Biochemist: The target is Cse2/CasB, a type I-E CRISPR-associated protein from Salinibacter ruber, and the binder is an 81-residue minibinder.

Target sequence: MTTENDTTSPPTRQNPIEQFSTFYEKMSNGDQAEVRRGRLSEPFWRALHHIGKAEAPSDRIQQWRVLFQLVAIGGYSRVDFGKALYQANYSEARLTRLLEADEQLADILRRTARQLASADQPANWDAARKLLFYNGDHAERVRIEIAQQYFGTRFQDNNNSDE

Starting binder: MRRRRRDRFKEERKVFFKFLIIMNALDELARAQGNKEAIELADEFKKIANDRNLGASDFEKLIEILKKLKKALERDRRRRR

Folding the sequences together gives this model.
């Protein structure tokens, strides 16, 4: 007998991107390359199943593909996304484009992941998941939080440079 | 009954982001000048801006702080020139 008869009982209730990151780190180099390329191949489906999202509708599948790609390219950490952007020298102009993006969001995020990778600044991609998945008030609050993180870090930098 | 604040909140977020950009520039200038009045105004702005419960009265306060900060910086810049 098991309590897993409730079909919505995923392995954890934690951040699914963090779950993916742990799983991804254990993949072979070849499987990691497939995920970085954004292929809907066997490693992608294994990872999707591992985080409990195997039943997602097809448009959600594409969003998971992008998110896995972002982690594979840019790396995952618990560093707040807006802070990581500032630390990677992400410009205010690029941040404006990211926060205003609609149909171009996935492309902007992939370019962002490359900039984070170049700067060795892995980030908490759960903010990007929320931007890709949601519209309305929830997405707008995420945008506010990203901006607060970015400028909050910059304000702290300004204070330190006065020393 | 329906809590439809989507369009208004989006516009408030856009305005808020512009305020953060402006405040960052003014904060850098205030600190470069050593302008104590401007630094205190910038710190007040940052406290309000970091509050998760931002409302319409908060945006009005942020606007007024930005106006005061610009004036303080302009007065100091003129004296130094």
């Amino acid at each position: 007998m098991t309590t897993e008869n409730d079909t919505t009982s995923p392995p954890t209730r934690q951040n699914p991107i963090e779950q993916f990151s742990t799983f991804y780190e254990k993949m072979s180099n070849g499987d990691q390359a497939e995920v970085r390329r954004g292929r809907l191949s066997e490693p992608f489906w294994r990872a999707l199943h591992h985080i409990g999202k195997a039943e997602a509708p097809s448009d959600r599948i594409q969003q998971w593909r992008v998110l896995f790609q972002l982690v594979a390219i840019g790396g995952y950490s618990r560093v707040d996304f807006g802070k990581a952007l500032y630390q990677a020298n992400y410009s205010e102009a690029r941040l404006t484009r990211l926060l205003e993006a609609d149909e171009q969001l996935a492309d902007i995020l992939r370019r962002t992941a490359r900039q984070l990778a170049s700067a060795d600044q892995p980030a908490n991609w759960d903010a990007a998941r929320k931007l890709l998945f949601y519209n309305g008030d929830h997405a707008e609050r995420v945008r506010i939080e990203i901006a607060q993180q970015y400028f909050g870090t910059r304000f702290q930098d300004n204070n330190n440079s006065d020393e | 009954m329906r809590r439809r604040r989507r369009d208004r909140f989006k516009e408030e977020r856009k305005v808020f982001f512009k305020f953060l950009i402006i405040m960052n520039a003014l904060d850098e200038l205030a600190r470069a000048q050593g302008n104590k009045e401007a630094i205190e105004l910038a710190d007040e702005f940052k406290k309000i801006a970091n509050d998760r419960n931002l409302g319409a009265s908060d945006f009005e306060k942020l606007i007024e702080i930005l106006k005061k900060l610009k004036k303080a910086l302009e007065r100091d810049r003129r004296r130094r020139r």

What does the site look like?

Structural biologist: It is a helical surface where the target's Leu95, Leu99, Ile144, Ala147, Phe151 and Phe155 lie among polar residues such as Glu100, Glu140, Gln148 and Asp162. The binder meets it mainly with its first helix. None of these binders has been made or assayed, so every structure and binding effect here is a prediction.

Biochemist: The first candidate is Asp51Leu, in a binder loop where the aspartate grazes the target's Gln148. What happens?

Structural biologist: Predicted affinity increases, and this becomes the parent sequence. Leu51 hydrogen-bonds to Gln148 through the backbone, so the mutation may help by settling the loop rather than by adding side-chain packing.

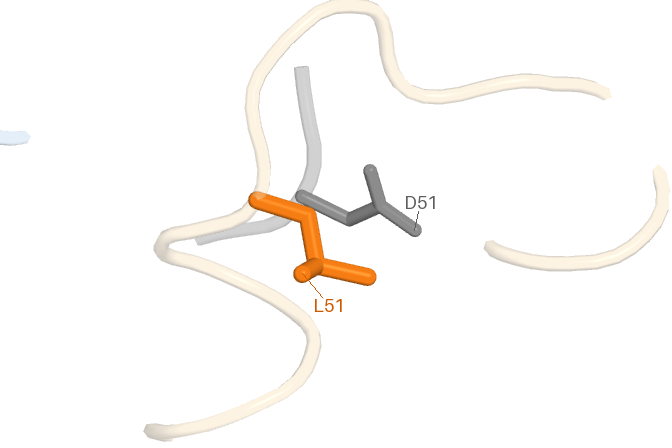
Asp51Leu, with no target residue near enough to draw; close-ups show old side chains in gray, new ones in orange and target residues in blue. The close-ups each come from a single predicted structure, whose polar contacts are dashed; some don't hold up in repeat predictions, and the text doesn't count them.

Biochemist: Next come Phe17Gln and Asp27Glu, in the binder's first helix. Phe17 rests on the target's Leu95, Thr96, Leu99, Ala147 and Phe151, while Asp27 only brushes Asn158.

Structural biologist: Predicted affinity decreases sharply, and the pair is dropped. The binder has no reliable placement. Putting a polar amide into that greasy patch is the likelier cause, although the mutations are not separated.

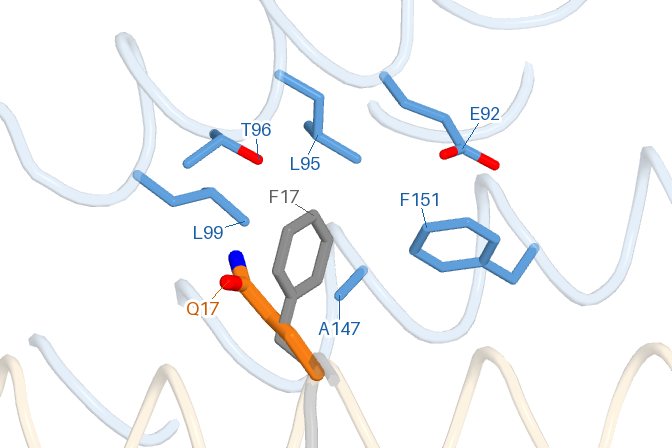
Phe17Gln beside target Leu95, Thr96, Leu99, Ala147 and Phe151.

Biochemist: What about Leu20Ala? That leucine, a turn further along, lies against the target's Ala147, Phe151 and Phe155.

Structural biologist: There is a large decrease in predicted affinity, so leucine stays. Again the binding mode is uncertain. A methyl group probably cannot fill the space that leucine occupies against the aromatic rings.

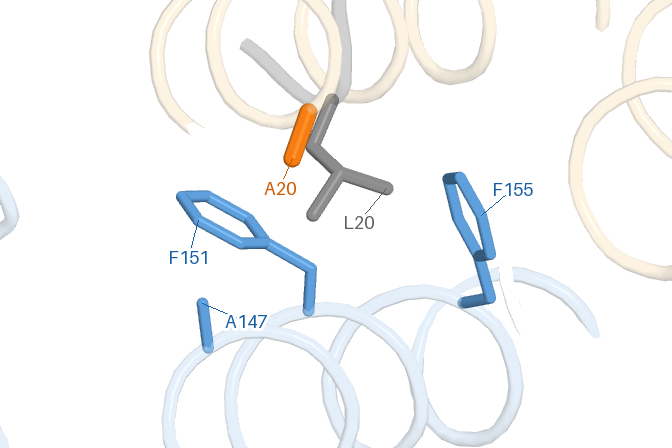
Leu20Ala with target Ala147, Phe151 and Phe155.

Biochemist: And Ile21Lys, where the binder's isoleucine has only glancing contact with the target's Glu92 and Phe151?

Structural biologist: Predicted affinity decreases, and the parent sequence stands. Lys21 packs on Phe151, while the binder's Asn24 gains a hydrogen bond and Glu28 a salt bridge, both to the target's Arg154. These gains leave the decrease unexplained.

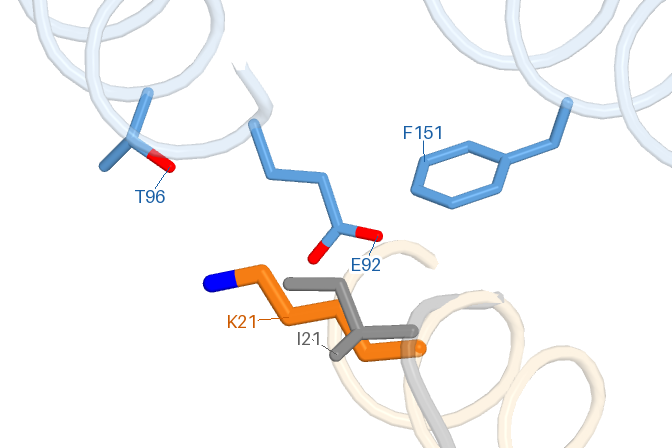
Ile21Lys near target Glu92, Thr96 and Phe151.

Biochemist: Now Arg13Gln with Asp27Gln. Arg13, in the first helix, forms salt bridges with the target's Glu100 and Glu140, hydrogen-bonds to the Leu99 backbone, and packs on Ile144 and the like-charged Arg143. Asp27 skims Asn158.

Structural biologist: Predicted affinity decreases greatly, and neither is kept. No dependable complex emerges. Losing arginine's reach and interactions could account for it, but a contribution from position 27 cannot be excluded.

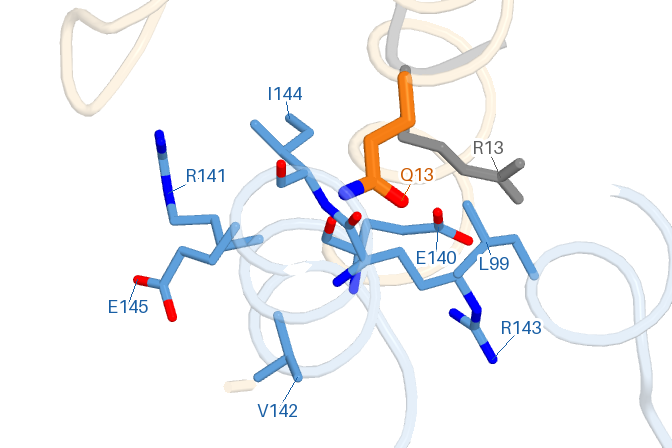
Arg13Gln, laid onto the earlier design's pose, near target Leu99, Glu140, Arg143 and Ile144.

Biochemist: How does Arg13Asn fare, replacing that same salt-bridging arginine on its own?

Structural biologist: It decreases predicted affinity and is set aside. Asn13 hydrogen-bonds to the target's Glu140 and touches Ile144, but no longer reaches Leu99, Glu100 or Arg143. The binder's Glu28 picks up a salt bridge to Arg154, yet the short side chain apparently leaves too much surface uncovered.

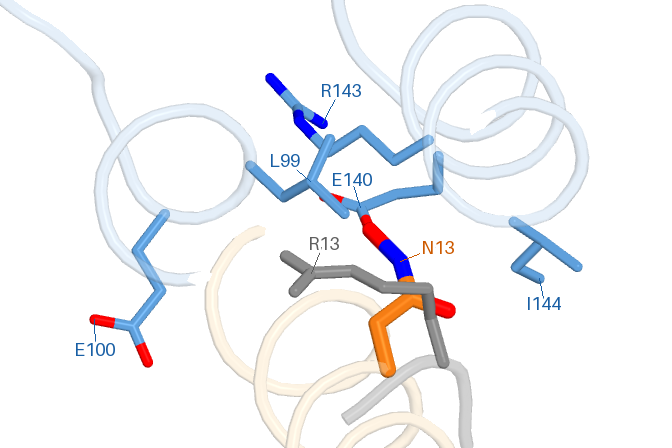
Arg13Asn among target Leu99, Glu100, Glu140, Arg143 and Ile144.

Biochemist: Then Ile21Met with Leu51Phe. Ile21 sits lightly against the target's Glu92 and Phe151, and Leu51 has its backbone bond to Gln148.

Structural biologist: Predicted affinity is essentially unchanged, so the parent sequence remains. Met21 packs on Phe151, and Phe51 keeps the backbone bond, which requires no particular side-chain group. The binder's Asn24 adds hydrogen bonds to Glu92 and Arg154, and Glu28 pairs with Arg154, without net benefit.

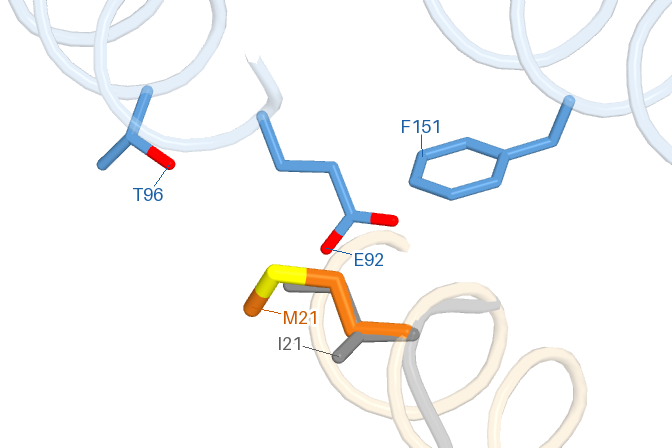
Ile21Met near target Glu92, Thr96 and Phe151.

Biochemist: What of Leu20Ile with Lys46Gln? Leu20 contacts the target's Ala147, Phe151 and Phe155, and Lys46, in the binder's second helix, leans on Phe155.

Structural biologist: A steep decrease in predicted affinity rules the pair out. The binder cannot be placed with confidence. Isoleucine branches nearer the backbone and may fit poorly, while glutamine offers less hydrocarbon to lay against the ring. Either could be responsible.

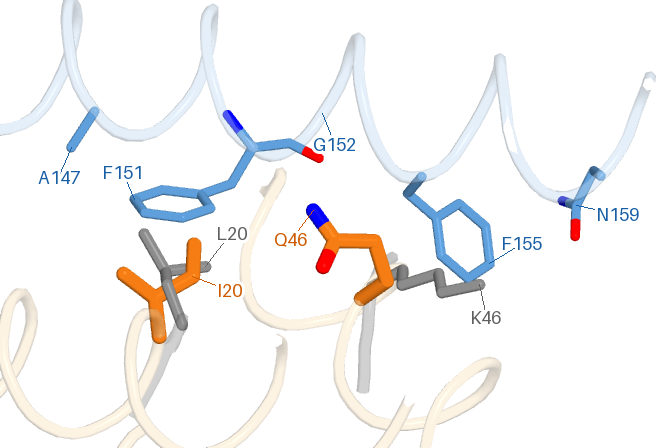
Leu20Ile and Lys46Gln around target Ala147, Phe151 and Phe155.

Biochemist: The next candidate combines Arg13Trp and Ile21Lys. Arg13 bridges the target's Glu100 and Glu140 close to Arg143, and Ile21 grazes Glu92 and Phe151.

Structural biologist: Predicted affinity increases, and both enter the parent sequence. Trp13 packs on Leu99, Glu100, Glu140 and Arg143, and Lys21 on Phe151. The binder's Phe16 gains contact with Ala147, while Phe17 loses Ala147 and Thr96.

Since Ile21Lys alone lowers predicted affinity, tryptophan is the likely contributor, though it never appears without the lysine. Its broad ring may cover what the short amides cannot, while avoiding a positive charge beside Arg143.

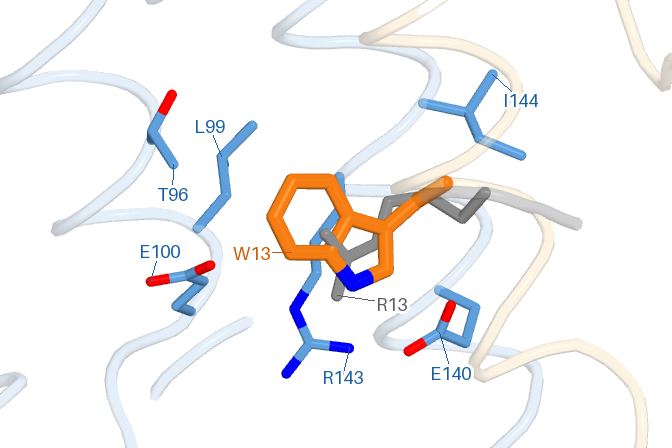
Arg13Trp among target Thr96, Leu99, Glu100, Glu140, Arg143 and Ile144.

Biochemist: And Lys10Ile? This lysine, in the loop before the binder's first helix, just reaches the target's Glu140.

Structural biologist: Here predicted affinity decreases, and lysine is retained. Ile10 makes no lasting contact with the target. Even a loosely placed positive charge may be useful near that glutamate.

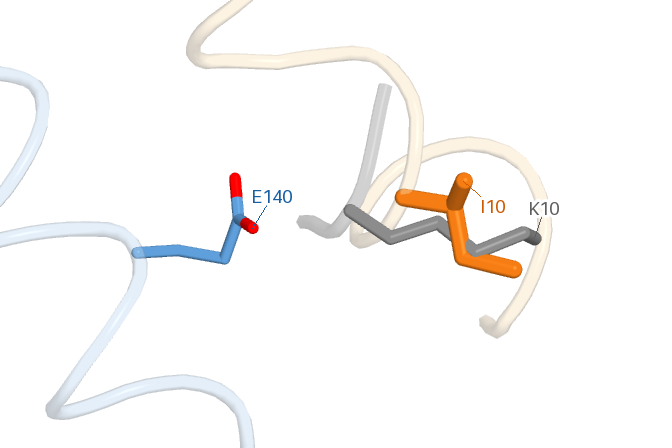
Lys10Ile near target Glu140.

Biochemist: Two binder loop mutations follow, Glu11Asp and Leu54Ala. Glu11 brushes the target's Glu140, and Leu54 lightly touches Ile144 and Gln148.

Structural biologist: Together they decrease predicted affinity substantially and are discarded. Asp11 has no steady contact, and Ala54 only skims Gln148. Ala147 trades the binder's Phe16 for Phe17, and Glu28 forms a salt bridge with Arg154. Such small shifts hardly explain the size of the effect; perhaps Leu54 supports the binder's own fold.

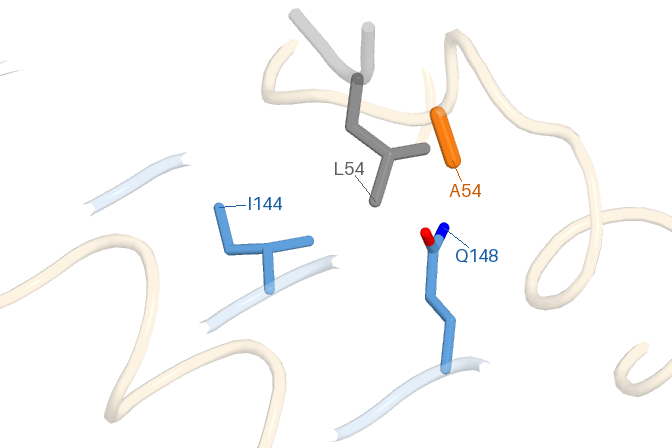
Leu54Ala near target Ile144 and Gln148.

Biochemist: What does Glu11Pro do, at that same glutamate on the fringe of the target's Glu140?

Structural biologist: It increases predicted affinity and joins the parent sequence. Pro11 packs on the target's Ile144, and the binder's Phe17 regains Ala147, though Phe9 loses Asp137. Proline may stiffen the approach to the helix, and it removes a negative charge near Glu140 that aspartate would preserve.

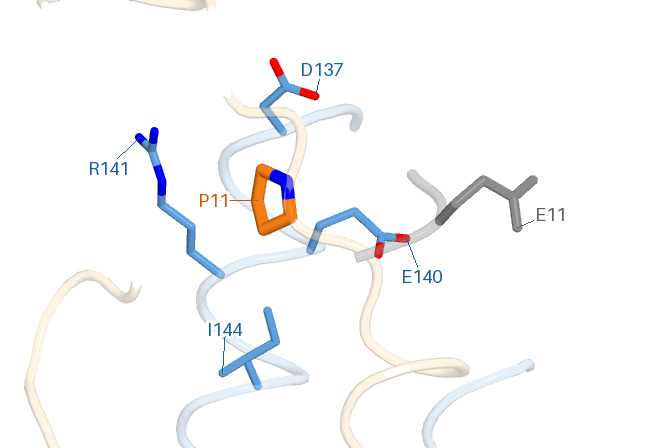
Glu11Pro, with the old binder laid onto the new pose, near target Asp137, Glu140, Arg141 and Ile144.

Biochemist: Now Lys14Arg and Asn24His, in the first helix. Lys14 has slight contact with the target's Glu100, while Asn24 packs on Arg154 and Phe155 and hydrogen-bonds to Asn158.

Structural biologist: Predicted affinity decreases, so neither carries forward. Arg14 makes a salt bridge with Glu100. His24 packs on Phe151 and Arg154 and hydrogen-bonds to the latter, but gives up Phe155 and Asn158. Those losses may outweigh the new bridge, although the two effects cannot be told apart.

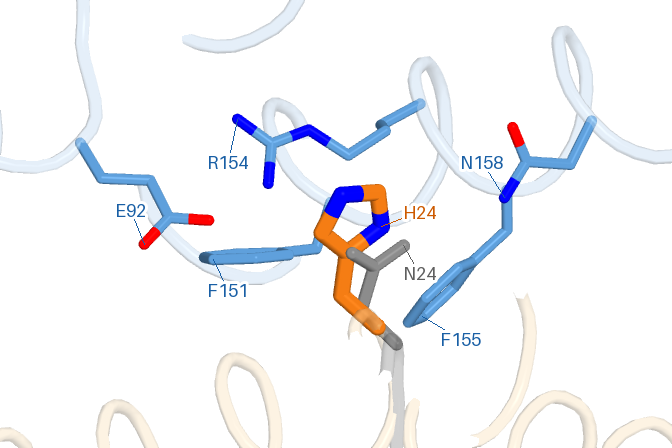
Asn24His among target Phe151, Arg154, Phe155 and Asn158.

Biochemist: How about Lys46Arg alone, where the binder's lysine lies on the target's Phe155?

Structural biologist: The decrease in predicted affinity is large, and lysine stays. Arg46 still packs on Phe155, the binder's Asn24 gains a hydrogen bond to Arg154, and Phe17 slips off Ala147. The contacts give no clear explanation, but keeping the charge is evidently not enough.

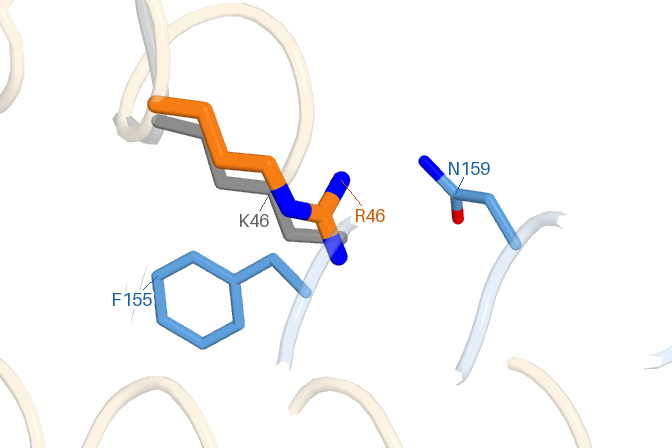
Lys46Arg beside target Phe155 and Asn159.

Biochemist: Next are Leu20Phe and Arg31Asp. Leu20 sits on the target's Ala147, Phe151 and Phe155. Arg31, further along the first helix, hydrogen-bonds to Asn159 and forms a salt bridge with Asp162.

Structural biologist: Predicted affinity decreases markedly, leaving the parent sequence as it is. Phe20 contacts Gln148, Phe151 and Phe155, but Ala147 loses touch with it and with the binder's Phe16 and Phe17. Asp31 holds no steady contact. The bulky ring may push the helix away, and aspartate may repel Asp162, so both are suspects.

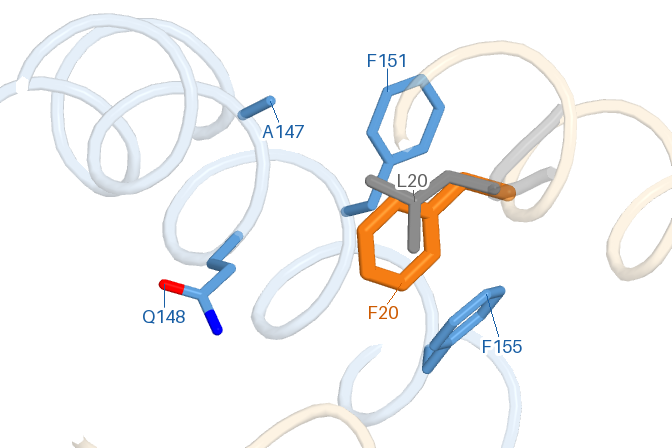
Leu20Phe with target Ala147, Gln148, Phe151 and Phe155.

Biochemist: And Asn50Met with Ile63Ala? Asn50, in the binder's second helix, grazes the target's Gln148, and Ile63, in the third, has no consistent target contact.

Structural biologist: Predicted affinity increases, and both are adopted. Met50 stretches across Gln148, Gly152 and Phe155, while Ala63 stays out of the interface. A flexible, nonpolar side chain plausibly suits the room over a glycine, though an indirect effect of Ala63 remains possible.

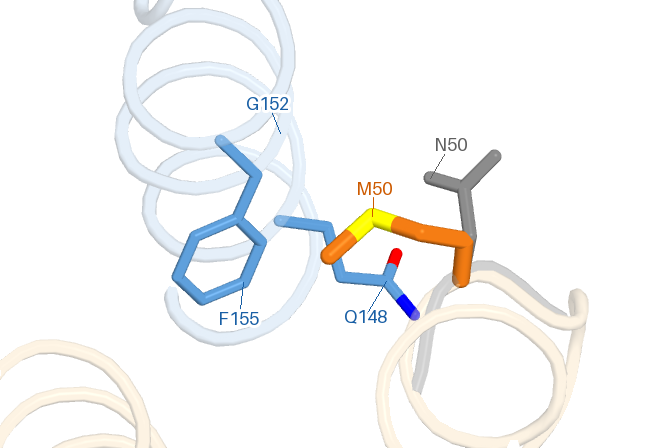
Asn50Met against target Gln148, Gly152 and Phe155.

Biochemist: Which design comes out best overall?

Structural biologist: That last candidate, carrying Glu11Pro, Arg13Trp, Ile21Lys, Asn50Met, Asp51Leu and Ile63Ala. Its predicted affinity is far above that of the starting binder, and its interface is modelled with confidence.

Final binder: MRRRRRDRFKPEWKVFFKFLKIMNALDELARAQGNKEAIELADEFKKIAMLRNLGASDFEKLAEILKKLKKALERDRRRRR

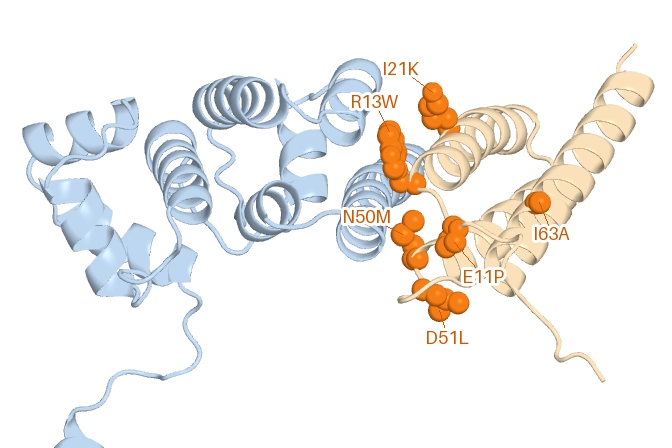
The final complex, with the target in pale blue, the binder in pale orange and side chains that differ from the start as orange spheres.

Biochemist: So what does this target want from a binder?

Structural biologist: The predictions favor a hydrophobic stripe along the binder's first helix. Trp13 covers the target's Leu99, Glu100, Glu140 and Arg143; Phe16 lies on Ile144, Ala147 and Gln148; Phe17 meets Leu95, Leu99 and Phe151; and Leu20 fits against Ala147, Phe151 and Phe155. The binder's Met23, Lys46 and Met50 add packing on Phe155.

Around that core, they favor Lys10 and Pro11 ahead of the helix, Asn24 bonding to Asn158, Arg31 paired with Asp162, and backbone bonds from Ala49 and Leu51 to Gln148.

They disfavor short amides at binder position 13, alanine at 20, isoleucine at 10 and arginine at 46. Paired mutations also caution, less firmly, against a polar residue at 17, other shapes at 20, an acid at 31 and trimming Leu54. Extra bonds to the target's Arg154 do not track with higher predicted affinity, so the predictions favor preserving the fit of the hydrophobic core over adding polar contacts at its edge.